Scientist: The target is a DUF2218 domain-containing protein from an unclassified Microbulbifer: MSTINKVEAEHDSQFLAFSTVIHIDSQKMIRRLCKHFAHKVNARWSSERGHIEFDMGFCDMNGSGDQLDLRCGANSGAELKEIIDCIDSHFLRFAKGVECSPQWNLMNS

The starting nanobody, numbered sequentially along its chain, is: QVQLQESGGGLVQPGGSLRLSCAASGSTSSIFNMGWYRQPPGKQREWVATITKKGRTFYADSVKGRFAISRDNAKNTVYLQMNDLKPEDTAVYYCNAFTPDGWSWGQGTQVTVSS

Predicted complex (target, then binder):
């Protein structure tokens, strides 16, 4: 089941999503994502924490060794989908040697 | 570590207003963002609003136009102004912060909207 179906099935009122990815080097992934986006937007990180402030929303990254928790929010379902798609595409590029991608769960509002 | 303390909850009639406060203490200089979640009786916790370090605000669809999140950086305090309250807004409201130590949560404050 794709993340697009989950967002659409929960209607336009679902503007926050979270994902937990296991078996990943969380510090390395946080650094790569945040460094990449820092060229365009406000991105800040420390070893196991990262935050990206997009124009249309945000992405929080909380690492614990081999586990990475992601939380994305926006002001609309369409904007949330854009952020999720953006994170997914870069995640797959940076996850060399690891076959995983985020599986997103939506949080009702 | 960051500690969060909510206040301002209570009983209010439909159409009324309340302002919730969340004071942050401890290692507050590096907080990435703060926000509010709520748990209605018998339901899952749900997101209400987030304010980022740059002051951008994001709201759940159900509260847009009625609730306003704001921040006083000098006091390390985030507010949730709740107007035009409805019975559906009855919940325990939780403050949340994303910090270098991870996500931190307050203990919650009860808001009850009833005649």
């Amino acid at each position: 089941m794709s993340t697009i179906n989950k967002v659409e099935a929960e209607h336009d009122s679902q503007f926050l999503a979270f994902s937990t990815v296991i078996h990943i080097d969380s510090q390395k992934m946080i650094r790569r994502l945040c460094k990449h986006f820092a060229h365009k937007v406000n991105a800040r990180w420390s070893s196991e924490r990262g935050h990206i402030e997009f124009d249309m929303g945000f992405c929080d990254m909380n690492g614990s060794g081999d586990q990475l928790d992601l939380r994305c929010g926006a002001n609309s379902g369409a904007e949330l989908k854009e952020i999720i798609d953006c994170i997914d595409s870069h995640f797959l590029r940076f996850a060399k040697g690891v076959e995983c991608s985020p599986q997103w769960n939506l949080m009702n509002s | 570590q960051v500690q969060l303390q909510e206040s301002g909850g209570g009983l209010v009639q439909p159409g009324g207003s309340l302002r919730l406060s969340c004071a942050a203490s401890g290692s507050t200089s590096s907080i990435f963002n703060m926000g509010w979640y709520r748990q209605p009786p018998g339901k899952q916790r749900e997101w209400v609003a987030t304010i980022t370090k740059k002051g951008r605000t994001f709201y759940a669809d159900s509260v847009k136009g009625r609730f306003a999140i704001s921040r006083d950086n000098a006091k390390n305090t985030v507010y949730l102004q709740m107007n035009d309250l409805k019975p559906e807004d009855t919940a325990v409201y939780y403050c949340n912060a994303f910090t270098p130590d991870g996500w931190s949560w307050g203990q919650g404050t009860q808001v009850t909207v009833s005649s």

Colleague: None of these binders has been made or tested, so every structure and binding effect is a prediction.

Scientist: How do you rate I31A, T52I, T99S and D101Q together?

Colleague: Very harmful, most likely, and no reliable pose emerges. The binder's Thr52, in CDR2, hydrogen-bonds to target Glu53, which isoleucine's side chain cannot do. That may matter, but three other mutations come with it.

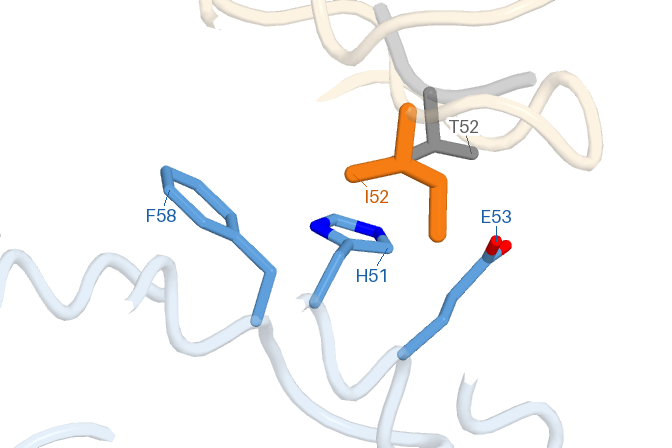
T52I overlaid on the starting pose near target His51, Glu53 and Phe58, with the old side chain gray, the new one orange and target residues blue. Throughout, dashed lines are the polar contacts of just the one model drawn; the text follows the consensus of the predictions, so the two can differ.

Scientist: Does K54R with F98L improve binding?

Colleague: No, predicted binding is much worse, with no dependable pose. The binder's Phe98, in CDR3, lies against target Arg49, Asp60, Met61 and Asn62, and leucine may cover them poorly. K54R also puts a bulkier positive group beside target Asn42 and Glu53.

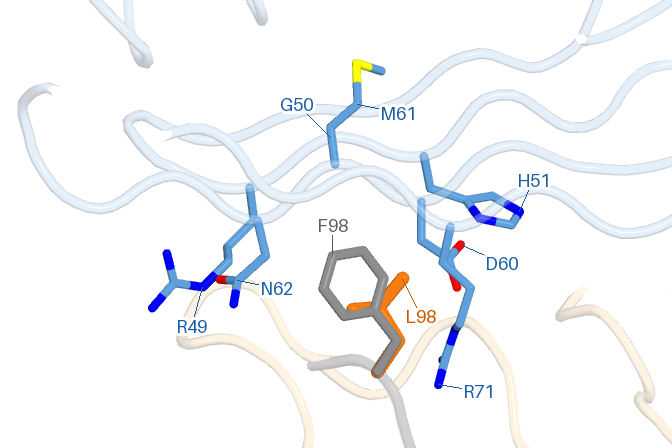
F98L overlaid on the starting pose near target Arg49, Asp60, Met61 and Asn62.

Scientist: Do F58L and N96K give better affinity than the incumbent, our best design so far?

Colleague: No, far poorer predicted affinity, and the pose is uncertain. The binder's Phe58 rests on target residues 56 to 58, Ala74 and Asn75, while its Asn96 hydrogen-bonds to target Arg71. Leucine removes the flat ring, and lysine could repel that arginine.

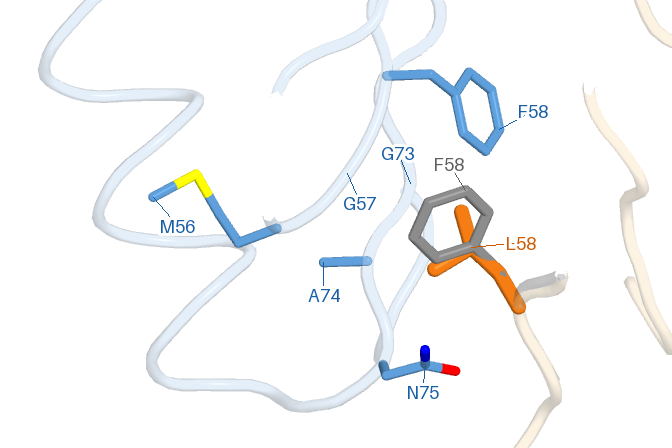
F58L overlaid on the starting pose near target Gly57, Phe58, Ala74 and Asn75.

Scientist: What do N33T, F58Y and T99S do to binding?

Colleague: They strengthen it in the model, making this mutant the incumbent. The binder's Tyr58 keeps most of the old ring's packing, apart from target Met56. Its Thr33 keeps the hydrogen bond to target Asp60 but loses the one to His51, and its Ser99 only grazes target Arg49. These contacts don't explain the gain.

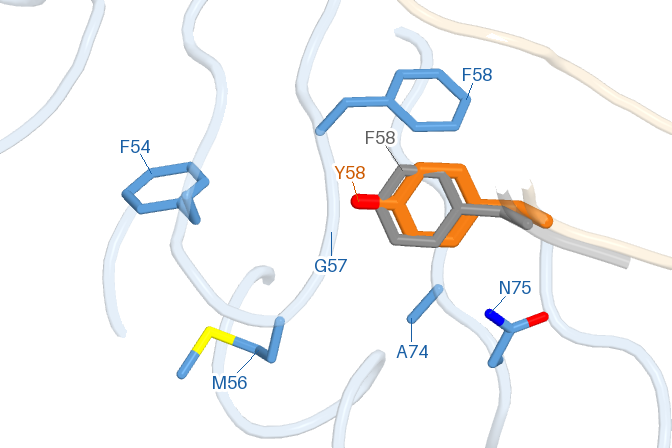
F58Y beside target Gly57, Phe58, Ala74 and Asn75.

Scientist: Is the F32L, F98Y, S99R mutant a downgrade?

Colleague: Yes, a large predicted downgrade, with no trustworthy pose. The binder loses the CDR1 ring that lies on target His51, adds a hydroxyl to its well-packed Phe98, and brings a positive charge near target Arg49. Any could be responsible.

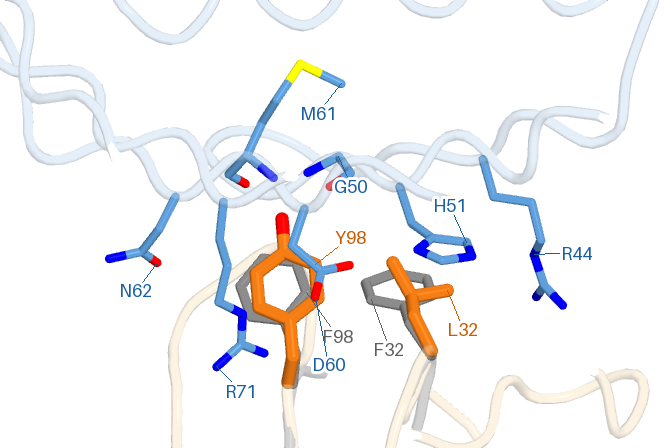
F98Y and F32L overlaid on the incumbent's pose near target Arg44, His51, Asp60 and Asn62.

Scientist: How would you rate S99W with W103K?

Colleague: Very harmful, most likely; the complex has no settled pose. The binder's Trp103 lies on target Phe18, Asn62, Asp69 and Arg71. Lysine may sit badly by that arginine, or tryptophan may crowd position 99.

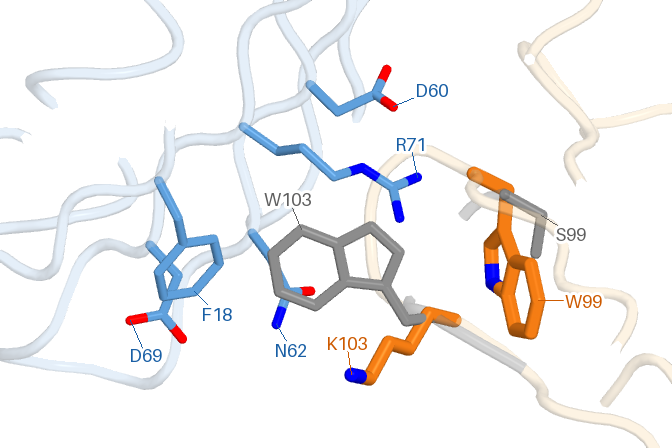
W103K and S99W overlaid on the incumbent's pose near target Phe18, Asn62, Asp69 and Arg71.

Scientist: Does N96S with S99M improve binding?

Colleague: No, it is predicted to be much worse, without a reliable pose. Serine may be too short to keep the hydrogen bond from the binder's Asn96 to target Arg71, though methionine's bulk at 99 is also suspect.

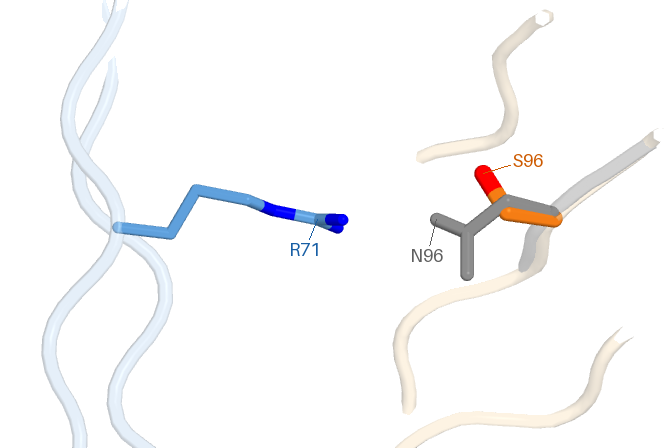
N96S overlaid on the incumbent's pose beside target Arg71.

Scientist: Do K53V and P100A give better affinity?

Colleague: Yes, better predicted affinity, and both carry forward. The binder's Lys53 sat close to target Arg44, so neutral valine plausibly relieves repulsion despite making little contact. Its Ala100 keeps proline's backbone hydrogen bond to target Arg49, and its framework Trp47 gains packing on target Met107.

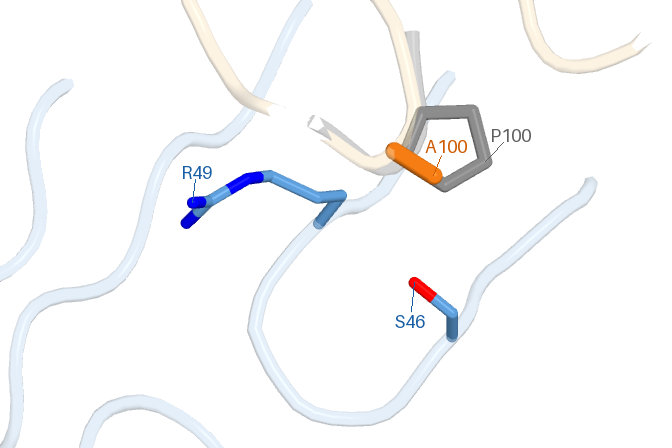
P100A beside target Ser46 and Arg49.

Scientist: What do F32W and K54T do?

Colleague: They strengthen predicted binding, giving a new incumbent. The binder's Phe32 lay on target Arg44 and His51; the larger indole also reaches Trp45, Arg49 and Gly50. The binder's Thr54 keeps lysine's packing and adds a hydrogen bond to target Glu53. Its Thr33 gains a bond to target His51, although Ala100 loses its bond to target Arg49. Either mutation could be helping.

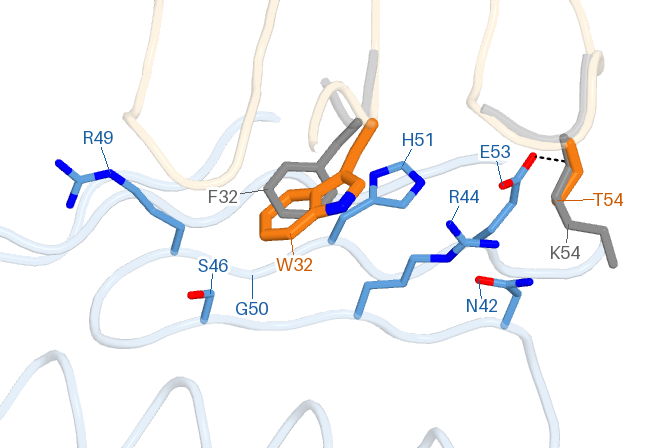
F32W and K54T among target Asn42, Arg44, Arg49, His51 and Glu53.

Scientist: Should T54K, Y58W, Y59K and N96Q together count as a downgrade?

Colleague: Yes, a steep one in the prediction. The binder's Lys54 loses the bond to target Glu53, and its Gln96 merely brushes target Arg71. Its Lys59 keeps the backbone bond to target Asn75, while Trp58 shifts toward target Glu53 and bonds to Asp55's backbone. The lost bonds may outweigh that addition.

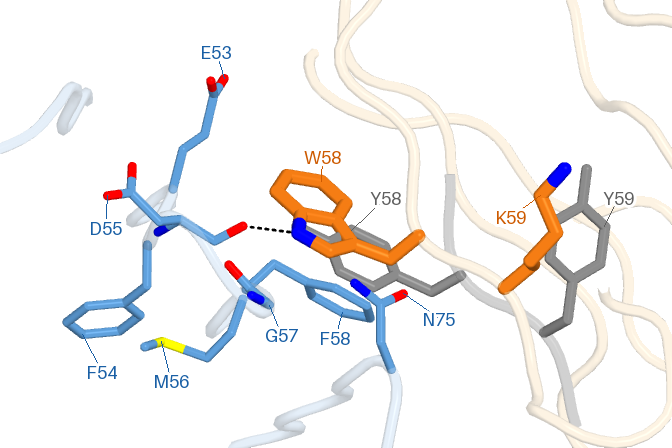
Y58W and Y59K near target Glu53, Asp55, Phe58 and Asn75.

Scientist: How do you rate Y58F, Y59V and F98M?

Colleague: Very harmful, most likely. The binder's residues 57, 59 and 64 all lose hydrogen bonds to target Asn75, its Phe58 no longer packs there, and its Met98 misses target Asn62. Since the starting design held Asn75 with phenylalanine at 58, that ring alone seems an unlikely cause.

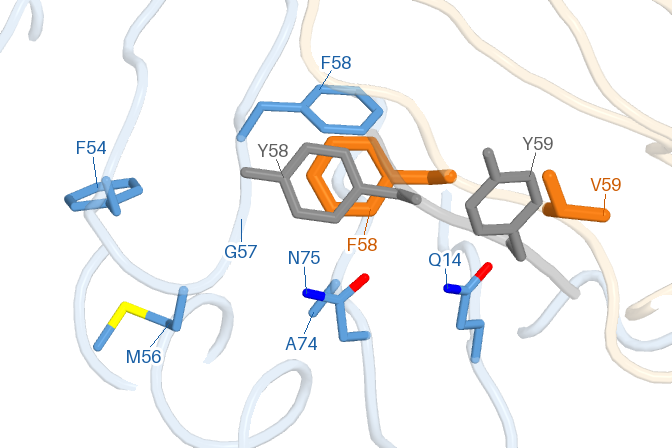
Y58F and Y59V near target Gly57, Phe58, Ala74 and Asn75.

Scientist: Do M34T, D101E, G102S and W103N improve binding?

Colleague: Yes, according to the model, and all four join the incumbent. The binder's Glu101 makes a backbone hydrogen bond to target Arg49, while Thr34 and Ser102 make little or no contact. Its Asn103 gives up tryptophan's packing on target Asn62, Asp69 and Arg71, so that ring appears dispensable here. Elsewhere, the binder's Ala100 bonds to target Ser46, and its Glu46 and Trp47 engage target Asn108, perhaps reflecting a better overall seating.

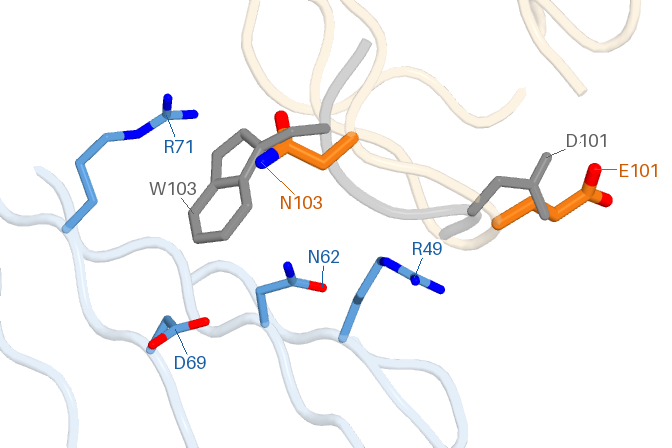
W103N and D101E near target Arg49, Asn62, Asp69 and Arg71.

Scientist: Do Y58H and E101N give better affinity?

Colleague: No, about equal predicted affinity, so the incumbent stays. The binder's His58 still lies on target Gly57 and Phe58, and hydrogen-bonds to Asn75 as the binder's Thr57 stops doing so. Its Arg56 gains salt bridges to target Glu53 and Asp55. Asn101 keeps the backbone bond to target Arg49, suggesting that bond needs no negative side chain.

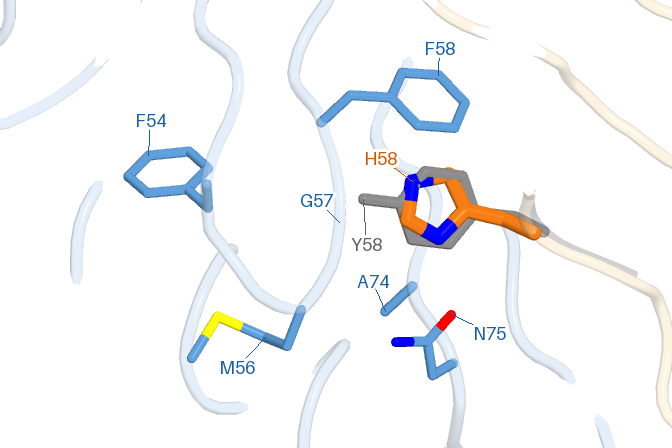
Y58H beside target Gly57, Phe58, Ala74 and Asn75.

Scientist: What do T50Y, Y58W and N103Y do?

Colleague: They sharply weaken predicted binding. Both new tyrosines hydrogen-bond to target Arg71, but the binder's Trp58 loses packing on target Asn75, and its framework loses packing on target Met107, Asn108 and Ser109. The added bulk may shift the binder away from that tail.

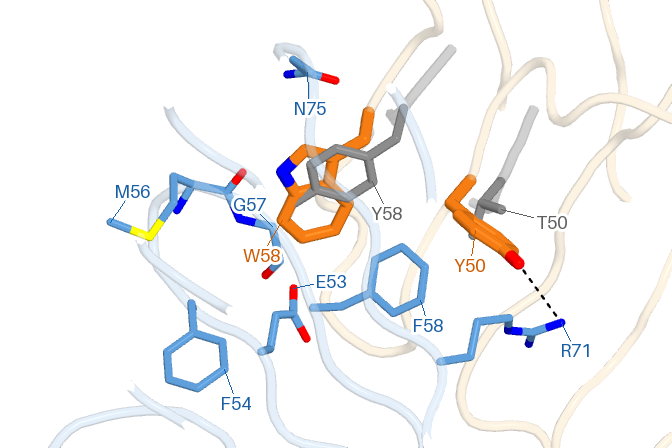
Y58W and T50Y near target Phe58, Arg71 and Asn75.

Scientist: Is Y58N with Y59T a downgrade?

Colleague: Yes, a large computed downgrade. The binder's Asn58 only skims the surface the ring covered, and its residues 57 and 59 lose their backbone bonds to target Asn75. Its Arg56 gains salt bridges to target Glu53 and Asp55, which apparently cannot compensate.

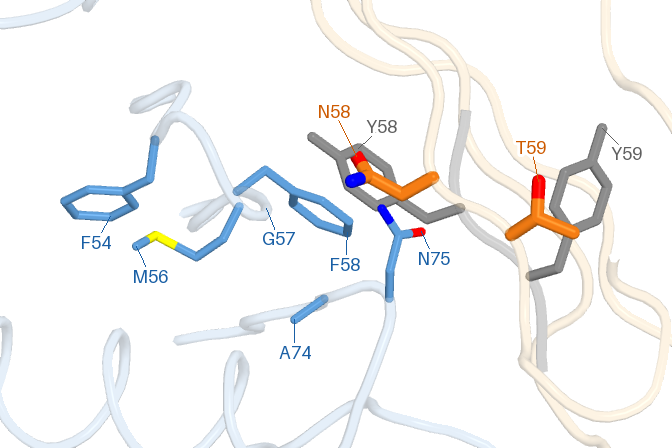
Y58N and Y59T near target Gly57, Phe58, Ala74 and Asn75.

Scientist: How would you rate W32D with S99D?

Colleague: Very harmful, most likely, with no dependable pose. Negative charges might seem suited to target Arg44 and Arg49, but aspartate probably cannot replace the broad packing of the binder's Trp32. S99D may contribute too.

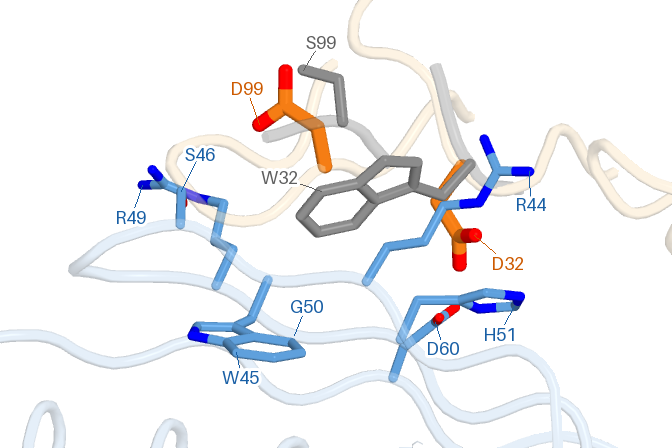
W32D and S99D overlaid on the incumbent's pose near target Arg44, Trp45, Arg49 and His51.

Scientist: Does T52Y with Y59N improve binding?

Colleague: No, predicted binding is far worse, and the pose is unresolved. The binder's Thr52 fits against target His51, Glu53 and Phe58, where a ring may lack room. Y59N could also disturb the backbone bond to target Asn75.

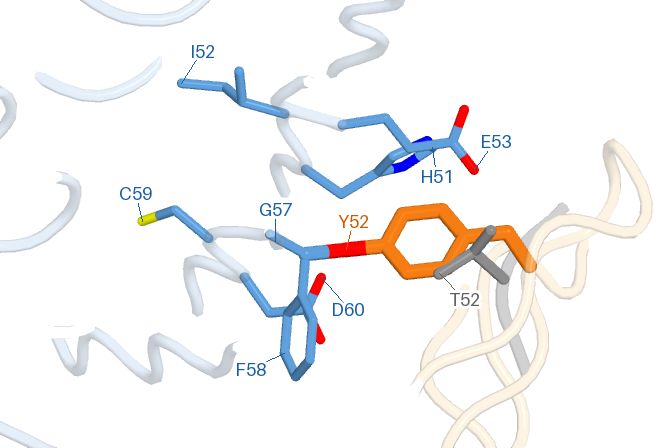
T52Y near target His51, Glu53 and Phe58.

Scientist: Do W32Y and T52F give better affinity?

Colleague: No, much poorer predicted affinity, with no reliable pose. The binder gets a smaller ring at 32 and loses the hydroxyl at 52 that bonds to target Glu53. Every mutant replacing Thr52 fares badly, suggesting both size and hydroxyl matter, though none changes it alone.

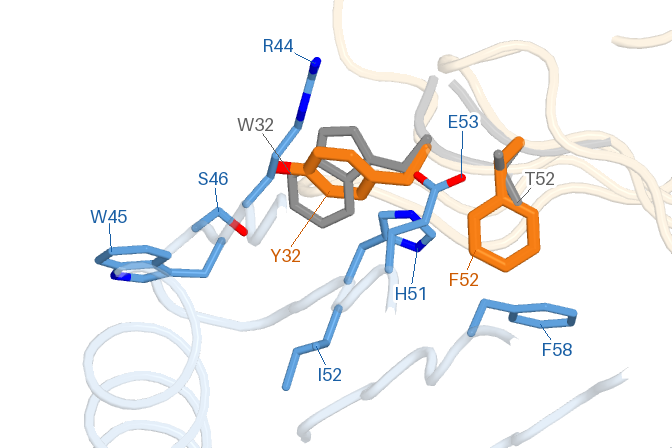
W32Y and T52F overlaid on the incumbent's pose near target Arg44, His51, Glu53 and Phe58.

Scientist: Which design is best overall?

Colleague: The incumbent carrying F32W, N33T, M34T, K53V, K54T, F58Y, T99S, P100A, D101E, G102S and W103N. It is predicted to bind far better than the start, with a confidently modelled interface: QVQLQESGGGLVQPGGSLRLSCAASGSTSSIWTTGWYRQPPGKQREWVATITVTGRTYYADSVKGRFAISRDNAKNTVYLQMNDLKPEDTAVYYCNAFSAESNSWGQGTQVTVSS

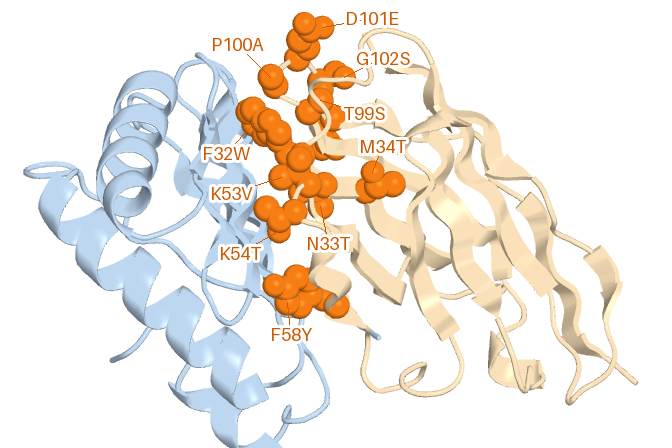
The whole final complex, with the target pale blue, the binder pale orange and side chains that differ from the start as orange spheres.

Scientist: What does this target want from a binder?

Colleague: The mutations all come in groups, so individual preferences are inferences. The predictions favor aromatic rings at three binder positions: tryptophan at 32 across target Arg44 and His51, tyrosine or perhaps histidine at 58 on target Gly57 and Phe58, and phenylalanine at 98 over target residues 60 to 62.

Between them, they favor small hydrogen-bonding side chains: binder Thr33 for target His51 and Asp60, Thr52 and Thr54 for target Glu53, and Asn96 for target Arg71. At the edges, they favor keeping the binder's Tyr59, the CDR2 backbone bonds to target Asn75, and framework contact with target residues 107 to 109.

They argue against positive charge facing the target's arginines, bulk at binder positions 50, 52 and 99, and trading away the three rings, even where new polar contacts appear in return.